Scientist: The target is a helix-turn-helix domain protein: MKTLKELRTDYGLTQKELGDLFKVSSRTIQNMEKDSTNIKDSLLSKYMSAFNVKYDDIFLGNEYENFVFTNDKKKSIILAFKEKQTS

The starting minibinder is: SKTKLEYIAEEFQDYAAERRNLRRALRGASPEEREQILFKLVFVYFNLVELEGIAARYLRRHPGDEEARALLARIAALREQVRRDVAQ

Predicted starting complex, target first:
Amino acid sequence: MKTLKELRTDYGLTQKELGDLFKVSSRTIQNMEKDSTNIKDSLLSKYMSAFNVKYDDIFLGNEYENFVFTNDKKKSIILAFKEKQTS
Amino acid sequence: SKTKLEYIAEEFQDYAAERRNLRRALRGASPEEREQILFKLVFVYFNLVELEGIAARYLRRHPGDEEARALLARIAALREQVRRDVAQ
């Protein structure tokens, strides 16, 4: 199971490249990668077709869920940054 | 149409602009606003790590491309600047 961001990065595509491919703005791609909970069916179909994945292969979540889903290293780095700022 | 390097360069410029905006917002930020802005800078940092990886992958396939090497170096430098911003 992969997030929308992982689908894109696994193919080495920038957000701007994917936006052009899907005929949406790069801002639309960025926003969906942050929070995919309300993704339109038409856009979701483009991800499924372009990356040859089924709906159940895609992790859809809010900003926090998508961010931590990919690996725990991002959590550790965020906590380290917060720790330095609160000291 | 745009080349791969043009896509990478444009996305790099967007992250550079986002960093500038966030640093400007820090100047007048309350402690709570400061924490929110620094969290956004962490997102910029990870976006740059990802873009750095995309550029590095391109350079491995095109090892003689000096434009790509220069762009990779610029991405790495901005990533380090953002890391320092969050650590400060």

Every structure and outcome here is computed, and none is confirmed by experiment.

The first round is E11D. Binder Glu11 rests against target Thr14 and Gln15 and hydrogen-bonds to the backbone of Gln15 and Lys16. For binding, is this an improvement or a regression?

Colleague: A large predicted improvement, so this variant becomes the parent for further edits. Asp11 keeps those contacts, and binder Tyr7 now also touches target Thr14. The shorter side chain may let the helix sit closer while holding the same backbone.

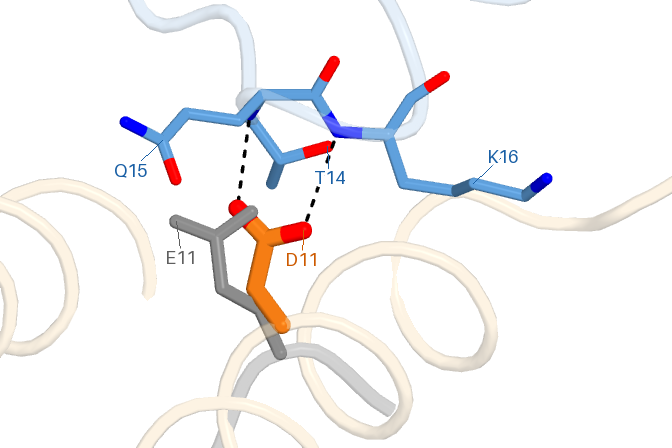
E11D, with the old side chain gray, the new one orange, and target Thr14, Gln15 and Lys16 blue. The close-ups each come from a single predicted structure, whose polar contacts are dashed; the text counts only contacts that most of the models share.

Scientist: D11I replaces that backbone-bonding aspartate with isoleucine. How does it fare against the parent?

Colleague: Far worse in the prediction, so Asp11 stays. The variant cannot be placed reliably, leaving its contacts unknown. Isoleucine's side chain cannot form hydrogen bonds, which is a likely cause.

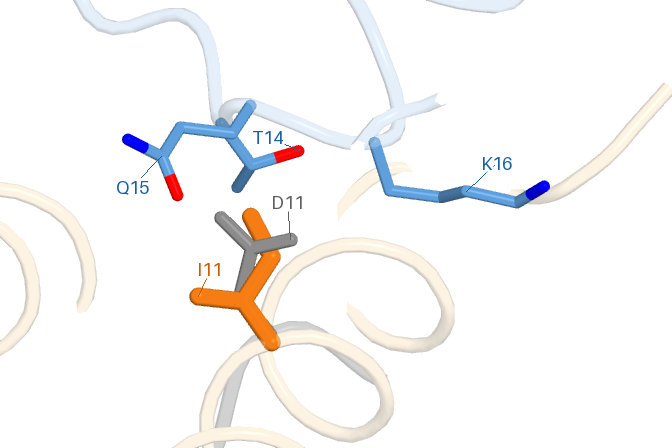
D11I laid onto the parent's pose, beside target Thr14, Gln15 and Lys16.

Scientist: Binder Glu50 forms a salt bridge with target Lys5 and lies against Lys5 and Thr9. What does E50D do to the interaction?

Colleague: It is predicted to tighten it, and the edit is carried forward. Asp50 retains the salt bridge and the Thr9 contact. The contacts don't explain the gain, though a less flexible side chain may be easier to hold in place.

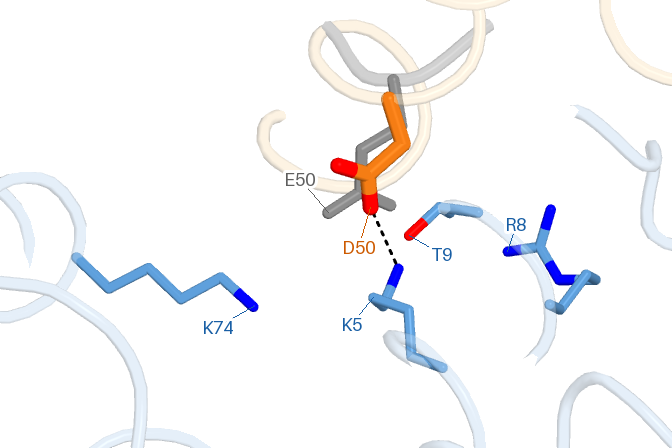
E50D with target Lys5, Arg8, Thr9 and Lys74.

Scientist: Binder Tyr7 lies across target Thr14, Lys16, Glu17 and Asp20, hydrogen-bonding to Asp20. Is Y7L an improvement or a regression?

Colleague: A large predicted regression. Leu7 still touches Lys16 and Glu17 but loses Thr14 and Asp20. This polar surface probably suits tyrosine's reach and hydroxyl, and leucine offers neither.

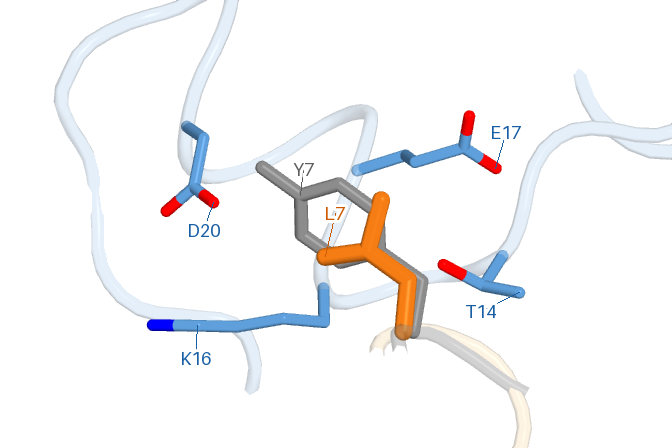
Y7L with target Thr14, Lys16, Glu17 and Asp20.

Scientist: Y7S puts serine in place of that same tyrosine. How does it fare?

Colleague: It is predicted to fare worse than the parent. Ser7 loses target Asp20, but touches Thr14, Lys16 and Glu17 and hydrogen-bonds to Thr14. That bond may be why serine costs less than leucine.

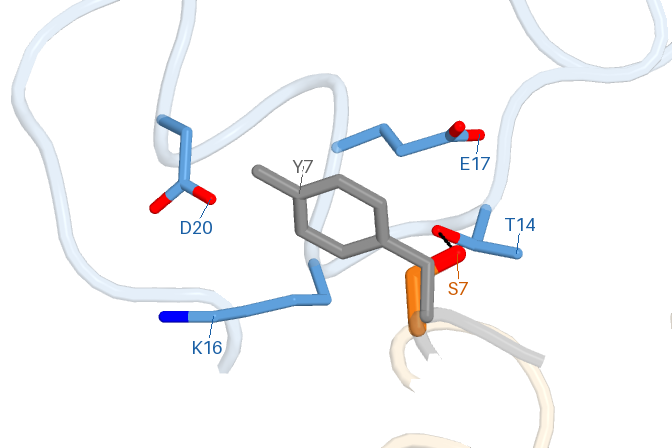
Y7S with target Thr14, Lys16, Glu17 and Asp20.

Scientist: On the binder's second helix, Phe43 sits against target Lys34 and Glu63. What does F43Y do to the interaction?

Colleague: Nothing notable; the modelled interaction holds, and the parent keeps Phe43. Tyr43 meets the same residues, suggesting that the ring makes the contact and the hydroxyl adds little.

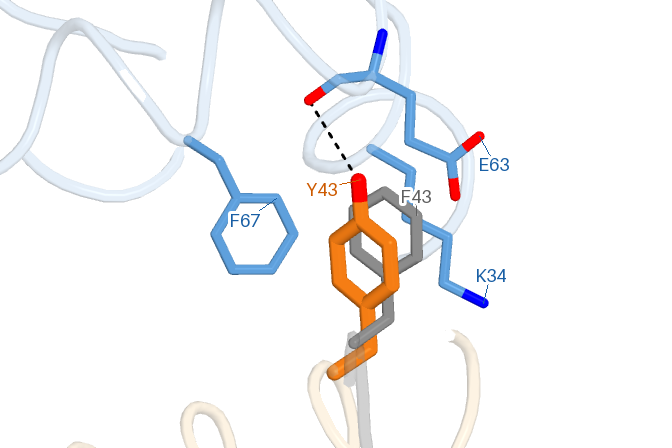
F43Y near target Lys34, Glu63 and Phe67.

Scientist: Lys2, in a binder loop, only grazes target Asp20. Is K2R a step forward or back?

Colleague: Neither; predicted binding is on par, and the edit is not kept. Arg2 forms a salt bridge with Asp20 but also sits near the positive charge of target Lys16. Attraction and repulsion may cancel.

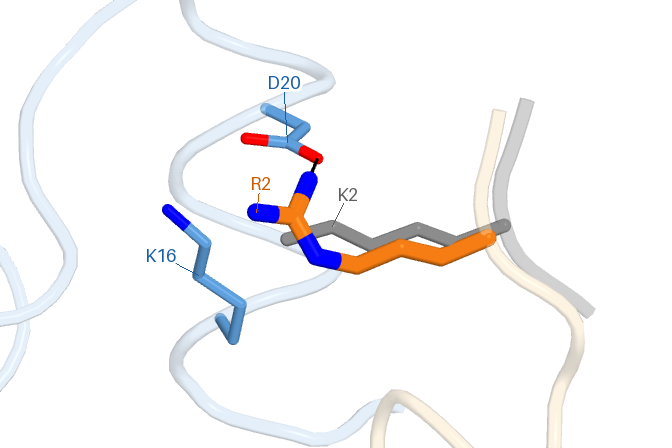
K2R with target Lys16 and Asp20.

Scientist: Binder Asn47 hydrogen-bonds to target Lys5. How does N47D compare with the parent?

Colleague: It fares about equally in the prediction, so Asn47 stays. Asp47 makes a salt bridge with Lys5, but its negative charge lies close to target Glu33, which plausibly offsets the benefit.

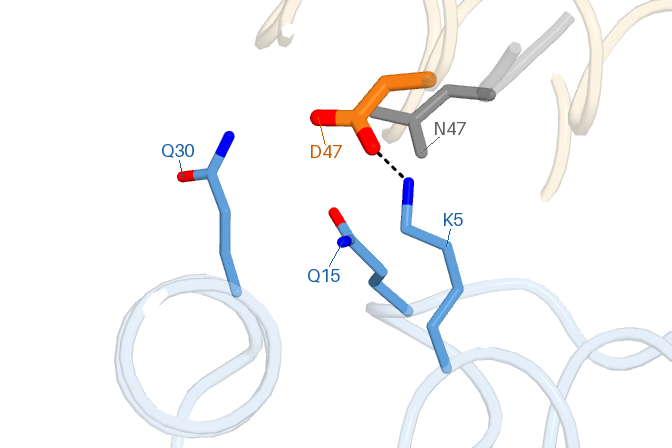
N47D with target Lys5, Gln15 and Gln30.

Scientist: Back at binder Tyr7, with its hydrogen bond to target Asp20, what does Y7T do?

Colleague: It loosens the predicted interaction. Like serine, Thr7 hydrogen-bonds to target Thr14 and touches Lys16 and Glu17, but misses Asp20. A hydroxyl on a short side chain seems only a partial substitute for tyrosine.

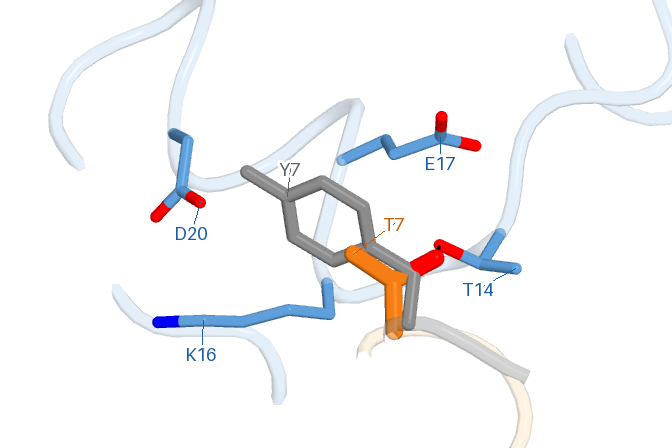
Y7T with target Thr14, Lys16, Glu17 and Asp20.

Scientist: Binder Asp14 has a salt bridge to target Lys16. Is D14Q an improvement or a regression?

Colleague: Neither; it is computed to perform on par, and the parent stands. The bridge goes, while Gln14 hydrogen-bonds to target Ser26 and binder Glu18 to target Gln30. That looks like an even trade.

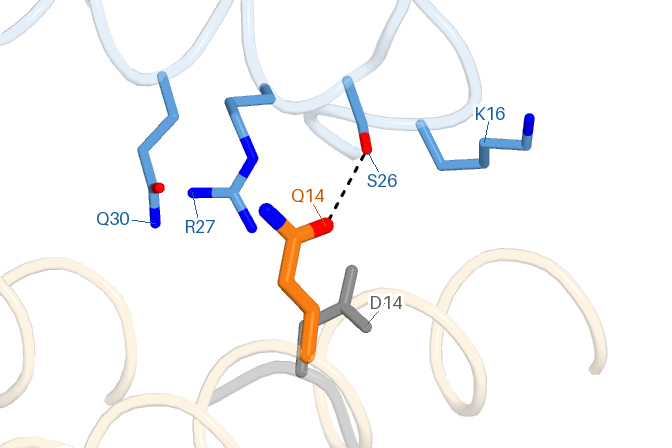
D14Q among target Lys16, Ser26, Arg27 and Gln30.

Scientist: Binder Leu51 just brushes target Thr14. How does L51T fare?

Colleague: Worse, by the prediction. Thr51 has no consistent contact with the target, but so small a loss hardly explains the result. Threonine favors helices less than leucine does, so it may unsettle the binder's second helix.

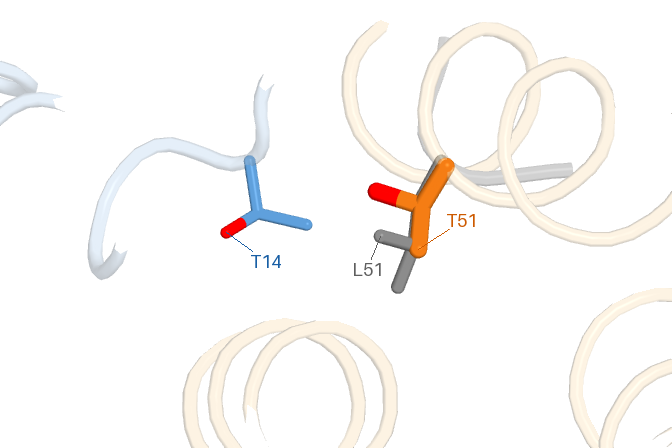
L51T beside target Thr14.

Scientist: Binder Asp50 pairs with the charge of target Lys5 and touches Thr9. What does D50N do to the interaction?

Colleague: It is predicted to loosen it greatly. Asn50 keeps the Thr9 contact but loses the salt bridge. Since asparagine is nearly the same size as aspartate, the missing charge is the likely cause.

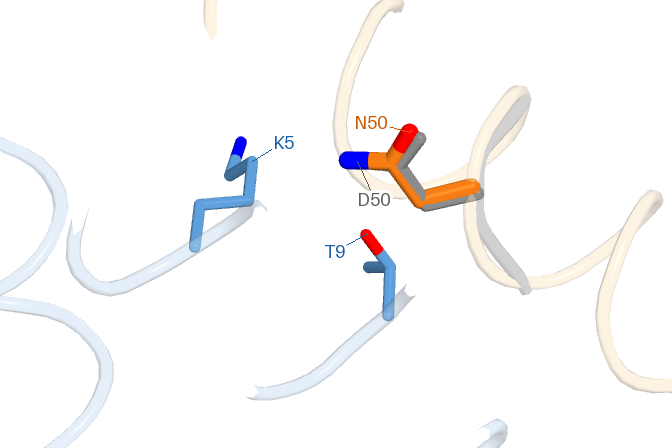
D50N with target Lys5 and Thr9.

Scientist: Binder Phe39 makes only glancing contact with target Glu63 and Phe81. Is F39K a gain or a loss for binding?

Colleague: Neither; it is predicted to match the parent, which keeps Phe39. Lys39 finds no lasting partner on the target. This position probably lies too far toward the edge to matter much.

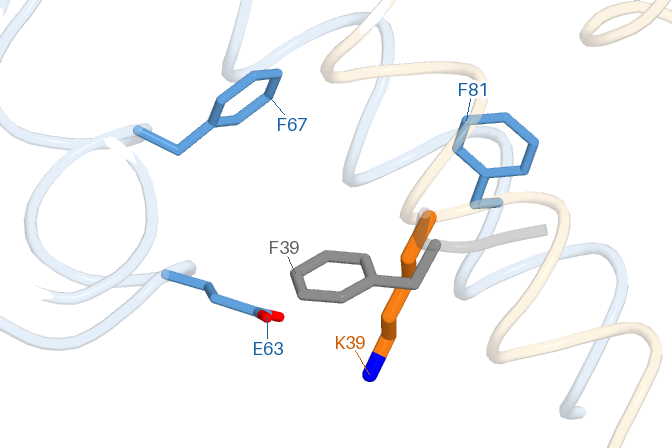
F39K with target Glu63, Phe67 and Phe81.

Scientist: Binder Glu18 forms a salt bridge with target Lys34. How does E18Q fare?

Colleague: It is predicted to fare better, and it becomes the parent. Gln18 gives up the bridge and hydrogen-bonds to target Gln30. A neutral amide may suit this spot, since exposed salt bridges often contribute little and binder Asp14 already puts negative charge a turn away.

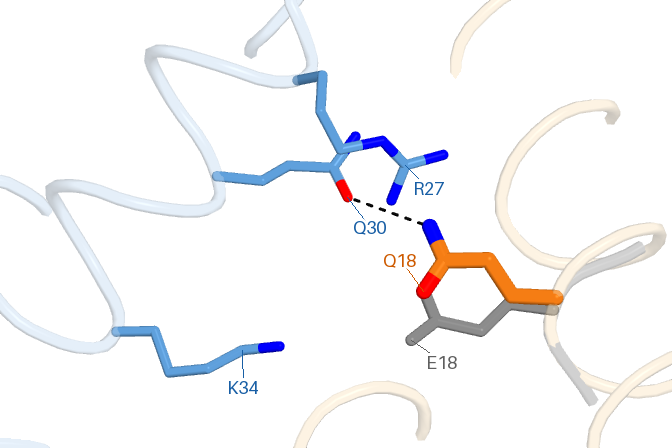
E18Q with target Arg27, Gln30 and Lys34.

Scientist: In this parent, binder Tyr7 still spans target Thr14, Lys16, Glu17 and Asp20. What does Y7S do here?

Colleague: It again loosens the modelled interaction. Ser7 hydrogen-bonds to Thr14 and loses Asp20 as before, so the preference for tyrosine appears to hold with either residue at binder position 18.

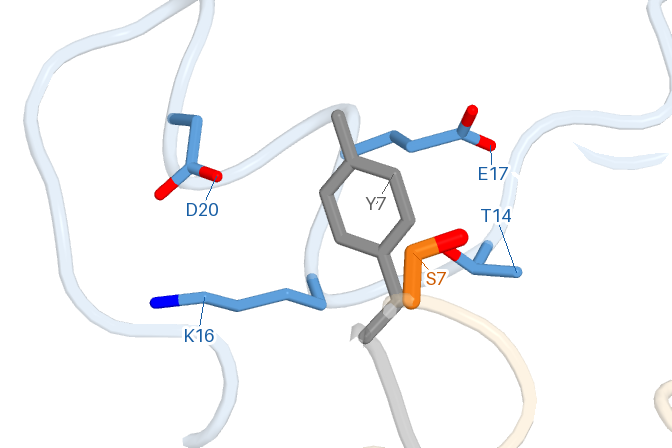
Y7S in the Gln18 parent, with target Thr14, Lys16, Glu17 and Asp20.

Scientist: Binder Asp11 still touches target Thr14 and Gln15 and bonds to the backbone of Gln15 and Lys16. Is D11E an improvement or a regression?

Colleague: A large predicted regression, mirroring the first round. Glu11 makes the same contacts, but binder Tyr15 no longer nestles against target Gln15, and binder Phe43 loses target Lys34. The extra methylene probably shifts the binder enough to spoil the fit elsewhere.

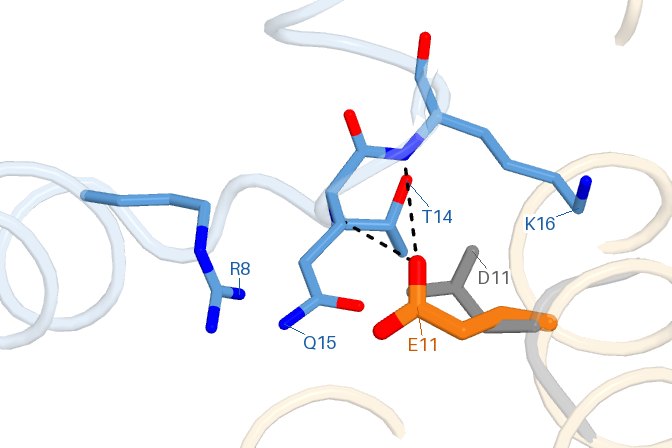
D11E with the parent laid onto the variant's pose, near target Arg8, Thr14, Gln15 and Lys16.

Scientist: Which design is best overall?

Colleague: The one carrying E11D, E50D and E18Q. It is predicted to bind far better than the start, and its interface is modelled with confidence: SKTKLEYIAEDFQDYAAQRRNLRRALRGASPEEREQILFKLVFVYFNLVDLEGIAARYLRRHPGDEEARALLARIAALREQVRRDVAQ

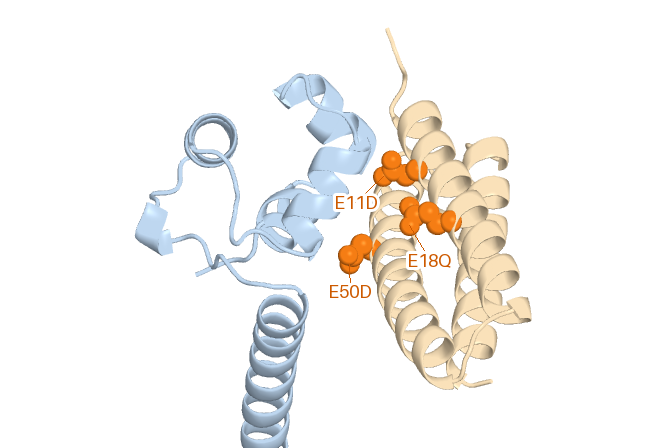
The final complex, with the target pale blue, the binder pale orange, and side chains that differ from the start as orange spheres.

Scientist: So what does this target want from a binder?

Colleague: The predictions favor short acidic side chains at binder positions 11 and 50. Asp11 holds the target backbone at Gln15 and Lys16, and Asp50 pairs with target Lys5. They also favor tyrosine at binder position 7, reaching from target Thr14 to Asp20, and glutamine at 18, bonding to target Gln30. Leucine is preferred to threonine at 51, despite its slight contact.

They argue against glutamate or isoleucine at 11, removing the charge at 50, and trading Tyr7 for leucine, serine or threonine. Binder positions 2, 14, 39, 43 and 47 tolerate the edits tried, and a new salt bridge brings no predicted gain where it also sets like charges side by side.